# Side-chain requirements of a minibinder against a Gemmatimonadales CoA-binding protein

A lone histidine stands apart at this site as its only residue in a helix. The rest of the site is made of loops, rich in arginine and including a short stretch of histidine, proline, valine and alanine. The target is a CoA-binding protein from a Gemmatimonadales bacterium, and the sequence used may represent one domain of it.

Target sequence: MARWAPVPPDRSRLAEILRSAHRIAVVGLSRKPERPSHGVAAYLQRAGYTIIPVHPVAGVTLGERVHPDLRSAAAGGPIDIVNIFRRSEHVPALLDAMLEVNPALVWMQQGIRHSDVARRLEAAGIAVVMDRCLAVDHQFLGS

Starting binder, a 65-residue minibinder: NKAAWRTPEGYEAFRREVLAALDRALERNRGDPEAEAYFRRVKRFVIEEMPSPDDLELALEAAQQ

All structures here are models, and every statement about binding is a computed prediction, not a measurement.

The binder engages the site through helix 3, helix 4 and the loop between them. Helix 3 runs past the target's Pro56, Val57 and Ala58 toward Arg86, Arg87 and the helical His90, while helix 4 faces the target's charged loop from Arg31 to Arg35. Each step makes its substitutions in the template, meaning the best binder so far, and is judged against it.

## Step 1. Asp54Tyr + Leu58Gln

With Asp54Tyr + Leu58Gln, both in helix 4, the design ranks far lower. Tyr54 lies against the target's Lys32, Glu34 and Arg35, giving up the aspartate's salt bridge to Arg35 but also its like-charge approach to Glu34. Gln58 keeps the leucine's neighbors, target Arg31 and Val57, though a polar amide is probably a poorer partner for valine. The binder's Glu61 gains salt bridges to Arg31 and Lys32. The loss cannot be assigned to either substitution alone, and the template stands.

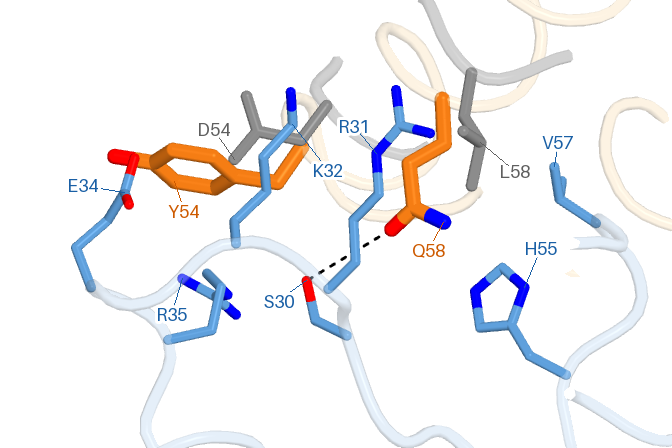
Asp54Tyr + Leu58Gln beside Arg31, Lys32, Glu34, Arg35 and Val57, with old side chains in gray, new ones in orange and target residues in blue. Throughout, dashed lines are the polar contacts of just the one model drawn; the text follows the consensus of the predictions, so the two can differ.

## Step 2. Ala4Arg + Val42Leu

The predicted effect of Ala4Arg + Val42Leu is strongly negative. Position 4, in helix 1, has no lasting contact with the target as either residue. In helix 3, Val42 rests on target Val57, and the longer leucine also reaches Pro56, while the binder's Arg41 loses its packing and backbone hydrogen bond to that proline. Leucine may be crowding its neighbor, although the arginine at position 4 could also contribute. Neither is kept.

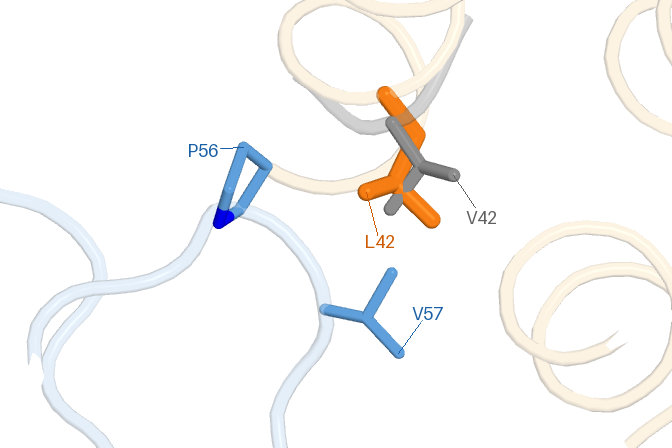
Val42Leu beside target Pro56 and Val57.

## Step 3. Phe45Tyr

Phe45Tyr, in helix 3, makes the design more likely to bind, by the model. Both rings lie against the target's His55 and Pro56, so the contacts do not explain the gain. Tyrosine plausibly preserves the aromatic fit while offering a hydroxyl to the polar surroundings of the histidine. Tyr45 enters the template.

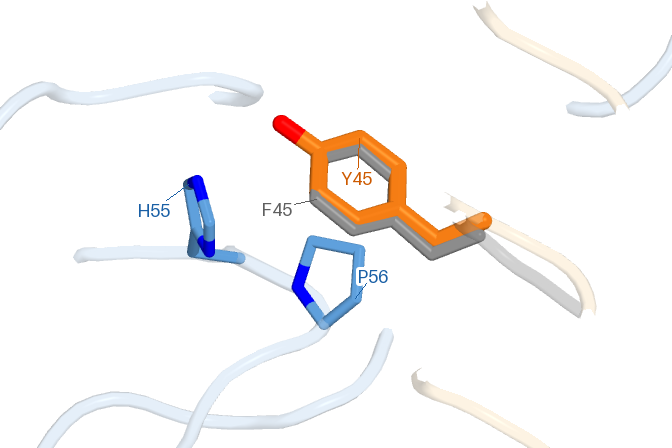
Phe45Tyr beside target His55 and Pro56.

## Step 4. Leu58Tyr

Leu58Tyr ranks far below the template. The helix 4 leucine sits against target Arg31 and Val57; tyrosine retains both and extends to His55, and the binder's Glu61 picks up a salt bridge to Arg31. The added contacts bring no benefit, perhaps because a long, rigid ring fits this space less well than a branched aliphatic chain. Leu58 stays.

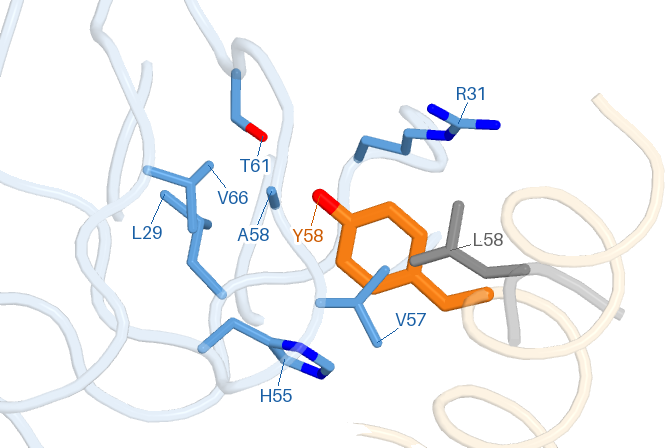
Leu58Tyr among target residues including Arg31, His55 and Val57.

## Step 5. Asp54Gly

The model finds the Asp54Gly design much less likely to bind. The aspartate's salt bridge to target Arg35 disappears, and glycine only grazes Lys32. The binder's Leu58 also trades its contact with target Val57 for one with Lys32. Removing the side chain probably leaves the charged loop uncovered, and glycine may loosen helix 4 as well. The substitution is dropped.

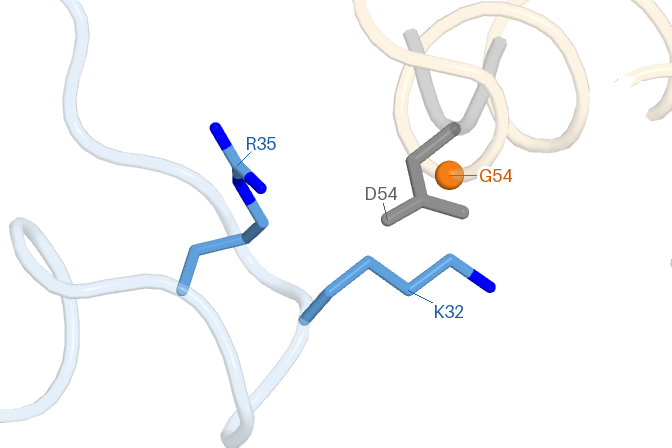
Asp54Gly beside target Lys32 and Arg35.

## Step 6. Glu49Tyr

Glu49Tyr, at the end of helix 3, has a large negative predicted effect. In the template, Glu49 forms a salt bridge with target Arg86, makes a backbone hydrogen bond to Arg87 and rests against His90. The variant cannot be placed on the target with confidence, so its contacts are unknown. A neutral ring cannot supply the charge pairing, which is a likely cause, and Glu49 is retained.

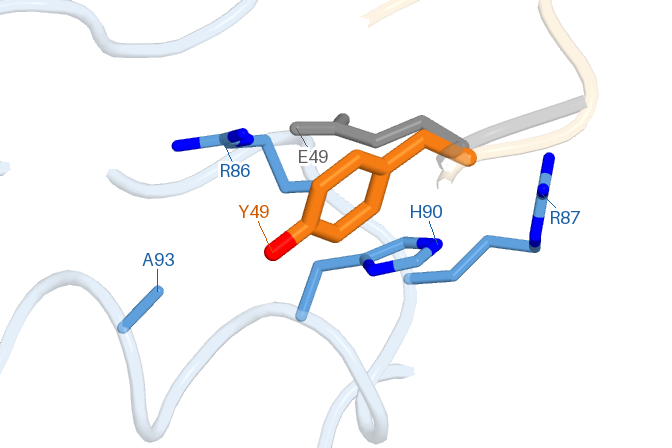
Glu49Tyr, laid onto the earlier design's pose, near target Arg86, Arg87 and His90.

## Step 7. Glu49Arg + Glu57Ala

Together, Glu49Arg + Glu57Ala rank far lower. They remove the acids that pair with target Arg86 and, from helix 4, with Lys32, and the model finds no reliable arrangement of the complex. An arginine at position 49 would also bring positive charge toward Arg86 and Arg87. Electrostatic mismatch is a reasonable inference, but the share of each substitution is unresolved. Both glutamates remain.

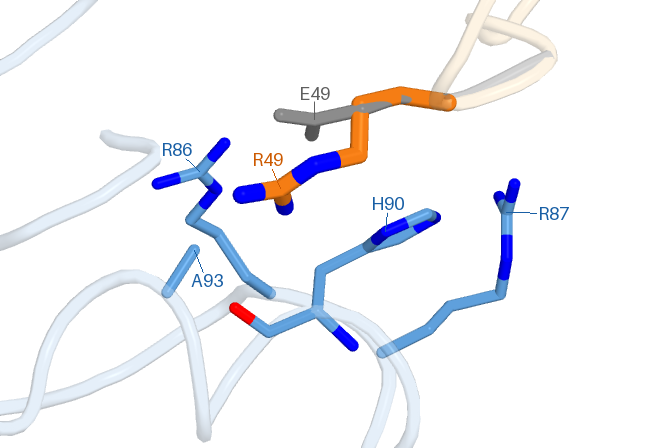
Glu49Arg, laid onto the earlier design's pose, near target Arg86, Arg87 and His90.

## Step 8. Ser52Asp

For Ser52Asp, in the loop between helices 3 and 4, the predicted effect is positive. Serine makes no persistent contact with the target, whereas aspartate forms a salt bridge with Arg35. The gain probably comes from giving an otherwise unengaged position a charge complementary to this basic loop. Asp52 joins Tyr45 in the template.

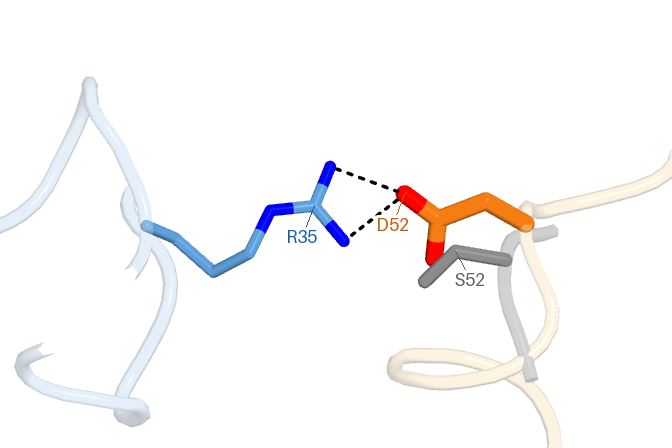
Ser52Asp beside target Arg35.

## Step 9. Glu49Tyr + Asp54Glu

A design carrying Glu49Tyr + Asp54Glu is far less likely to bind, according to the model. Tyr49 lies against target Arg86 and His90 and keeps the backbone hydrogen bond to Arg87, but loses the salt bridge and a backbone hydrogen bond that this template makes to His90. Glu54 preserves the aspartate's contacts with target Lys32 and Arg35 and adds a hydrogen bond to Ser30. Since Glu49Tyr alone was damaging in step 6, it is the likelier cause. The pair is discarded.

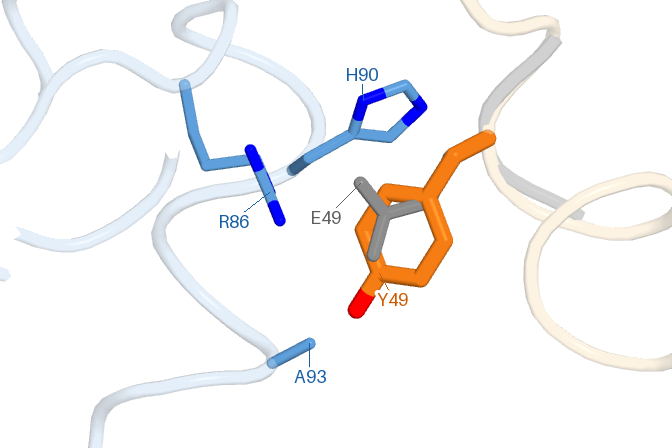
Glu49Tyr beside target Arg86, His90 and Ala93.

## Step 10. Asp52Tyr

Asp52Tyr lowers the ranking. The new loop residue leans on target Arg35 in place of forming a salt bridge, and the binder's Arg41 gains packing against target Pro56. As with serine, a neutral side chain here does less well than aspartate, suggesting that charge matters more than bulk. Asp52 is kept.

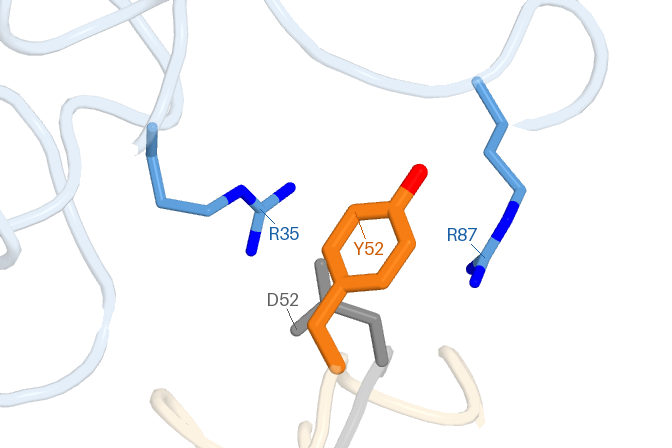
Asp52Tyr near target Arg35 and Arg87.

## Step 11. Glu49Ile

Predicted binding falls sharply with Glu49Ile. The model gives no trustworthy placement for this variant. Isoleucine is shorter than glutamate, branches close to the backbone and cannot pair with target Arg86, so hydrophobic surface appears to be no replacement for the acid. The template is unchanged.

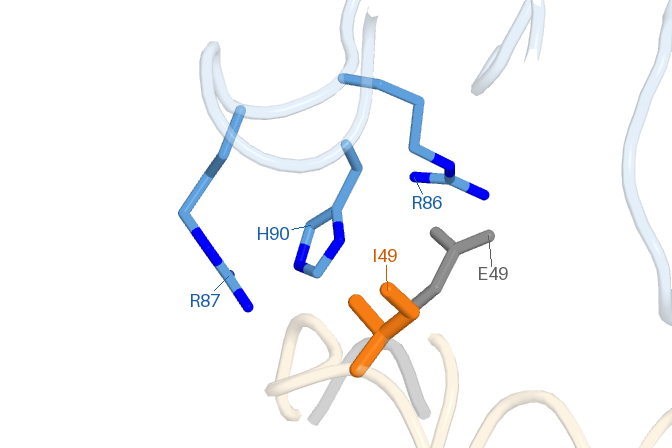
Glu49Ile, laid onto the earlier design's pose, near target Arg86, Arg87 and His90.

## Step 12. Tyr38Trp

Tyr38Trp, in helix 3, ranks much lower. Tyr38 covers the target's Val57 and Ala58 and hydrogen bonds to the Ala58 backbone; with tryptophan, the position of the binder becomes uncertain. The indole is wider and carries its hydrogen-bond donor in a different place, so it probably cannot reproduce the tyrosine's geometry. Tyr38 stays.

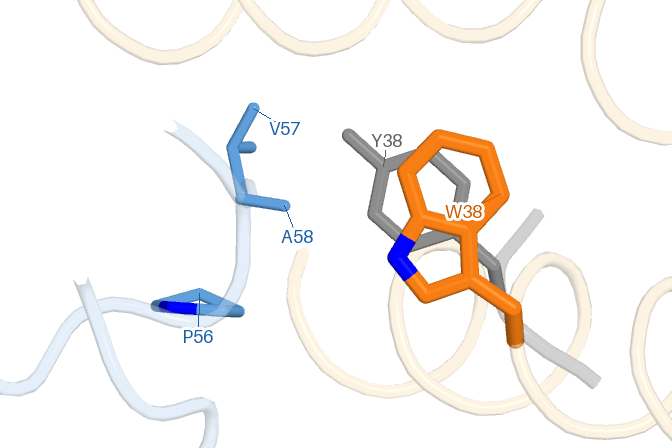
Tyr38Trp beside target Pro56, Val57 and Ala58.

## Step 13. Met50Gln

The predicted effect of Met50Gln is essentially neutral. Either residue at this loop position makes a backbone hydrogen bond to target Arg87, an interaction that should depend little on the side chain. Elsewhere, the binder's Arg41 gains contact with target Pro56, and its Asp54 comes near the like-charged Glu34. With no clear advantage, Met50 is retained.

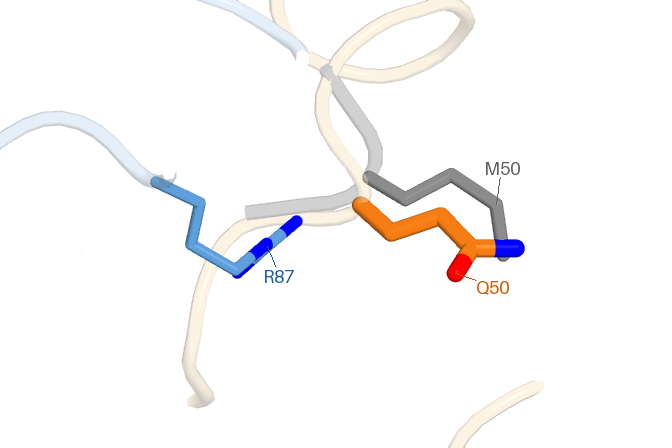
Met50Gln beside target Arg87.

## Step 14. Arg41Glu + Glu49Leu

Arg41Glu + Glu49Leu, both in helix 3, leave the design much less likely to bind in the model. Arg41 ordinarily hydrogen bonds to the backbone of target Pro56 and lies against Pro68, and a glutamate side chain cannot donate such a bond. Leucine at position 49 lacks the charge for target Arg86. No dependable complex is obtained, and because replacing Glu49 is costly by itself, the importance of Arg41 remains open. Neither substitution is adopted.

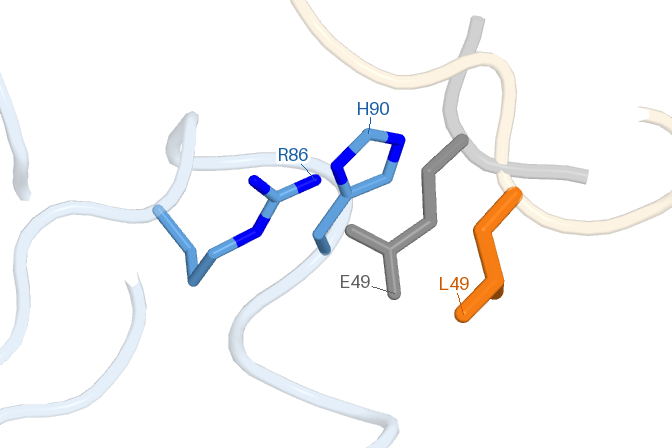
Glu49Leu beside target Arg86 and His90.

## Step 15. Val42Leu

On its own, Val42Leu ranks lower than the template. Leucine again touches target Pro56 as well as Val57. This time the binder's Tyr45 loses contact with target His55, while its Asp54 gains a salt bridge to Lys32. Here and in step 2, a helix 3 neighbor loses contact when position 42 grows, which suggests a space suited to valine. Val42 remains.

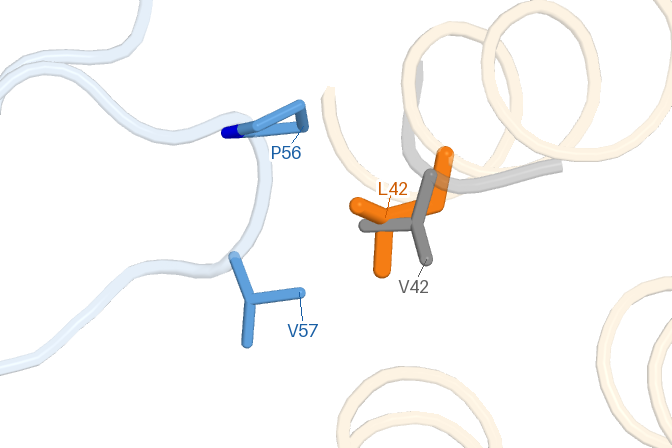
Val42Leu next to target Pro56 and Val57.

## Step 16. Trp5Arg + Asp54Leu

The combination Trp5Arg + Asp54Leu ranks higher. Position 5, in helix 1, has no sustained target contact before or after. Leu54 surrenders the salt bridge to Arg35 and lies across the target's Lys32, Glu34 and Arg35. Around it, the binder's Asp52 adds packing on Arg35, Arg41 adds packing on Pro56, and Asp55 moves its hydrogen bond from target His55 to Ser30. The binder's Met50 loses its backbone bond to target Arg87.

Leucine may suit the aliphatic stems of the charged target residues while Asp52 supplies the countercharge. An indirect effect of Arg5 cannot be excluded, however, and both substitutions pass into the template.

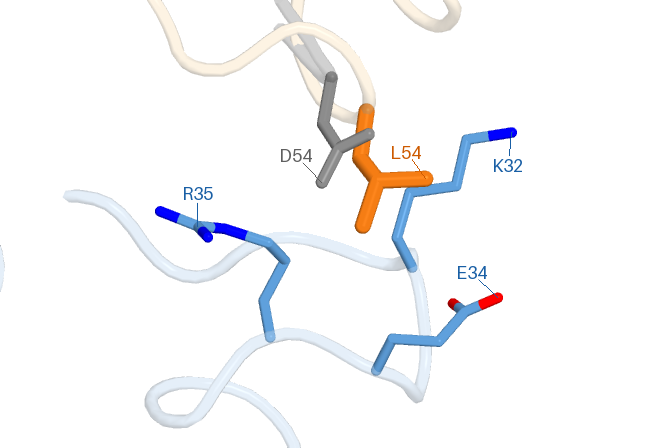
Asp54Leu beside target Lys32, Glu34 and Arg35.

## Step 17. Arg40Glu

Arg40Glu leaves the ranking about where it was. Although position 40 belongs to helix 3, neither side chain holds a contact with the target. Extra negative charge thus seems to offer little without a partner in reach, and Arg40 is kept.

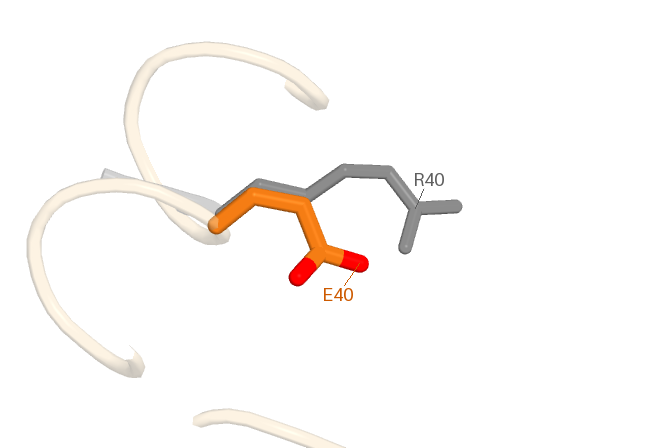
Arg40Glu, with no target residue close enough to be drawn.

## Step 18. Tyr38Phe

For Tyr38Phe, the predicted effect is negative and large. Removing only the hydroxyl leaves the model unable to settle on a bound arrangement. Taken with Tyr38Trp, this suggests that an aromatic ring is insufficient and that the hydrogen bond to the backbone of target Ala58 helps position helix 3. The template keeps Tyr38.

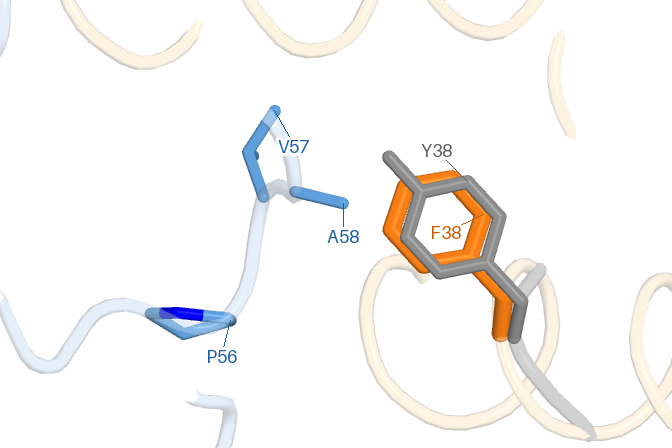
Tyr38Phe, laid onto the earlier design's pose, near target Pro56, Val57 and Ala58.

## Step 19. Leu54Phe

By the model, Leu54Phe is more likely to bind. Phenylalanine meets the same target residues as leucine: Lys32, Glu34 and Arg35. Its broad face may cover them better and could interact favorably with the cationic groups, though the contacts alone do not show this. The similar Tyr54 of step 1 came with Leu58Gln and without Asp52, so it was not a clean test of a ring here. Phe54 is carried forward.

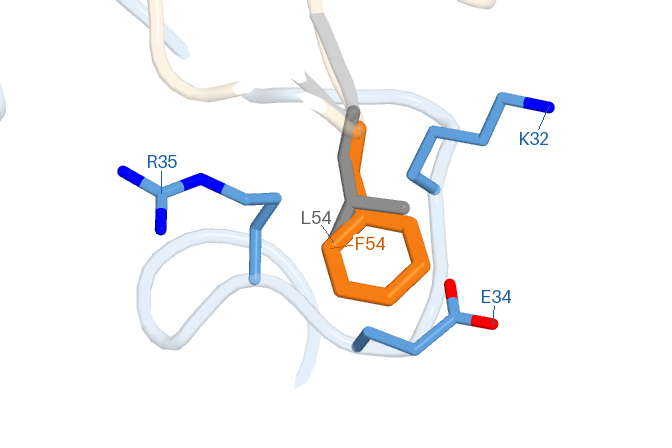
Leu54Phe beside target Lys32, Glu34 and Arg35.

## The resulting design

The best design overall carries Trp5Arg + Phe45Tyr + Ser52Asp + Asp54Phe. It ranks far above the starting binder, and its interface is predicted with confidence. In this model, the binder's Tyr45 hydrogen bonds to target His55, and the backbone bond from Met50 to target Arg87 is present again.

Final sequence: NKAARRTPEGYEAFRREVLAALDRALERNRGDPEAEAYFRRVKRYVIEEMPDPFDLELALEAAQQ

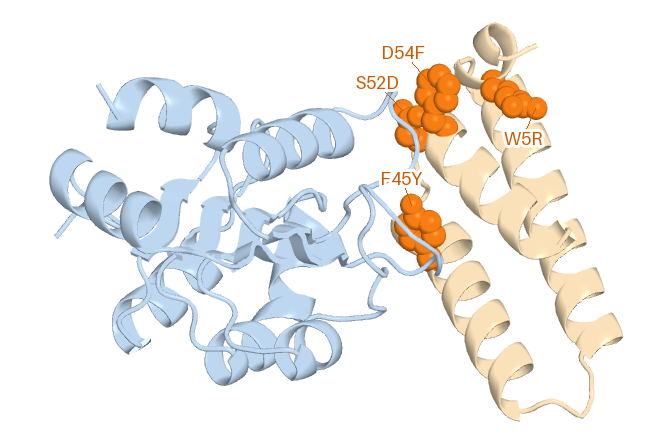
The whole final complex, with the target in pale blue, the binder in pale orange and side chains that differ from the start as orange spheres.

## What the target asks of a binder

Along helix 3, the predictions favor Tyr38 for the backbone of target Ala58, a compact Val42 against Val57, Tyr45 over His55 and Pro56, and Glu49 opposite Arg86. The binder's Arg41 also holds the Pro56 backbone, although it was never tested alone.

In the loop and helix 4, they favor Asp52 for target Arg35, a hydrophobic residue at position 54 across Lys32, Glu34 and Arg35, with phenylalanine the best tried, and Leu58 against Arg31 and Val57. The binder's Asp55 adds a modeled salt bridge to Arg35, and its Glu57 and Glu61 pair with Lys32. Positions 40 and 50 tolerate the substitutions tried.

The predictions disfavor replacing Tyr38 or Glu49, removing the acid at position 52, putting glycine at position 54, and enlarging positions 42 or 58. Overall, they favor acids placed within reach of particular basic residues, supported by closely fitted aromatic and aliphatic side chains.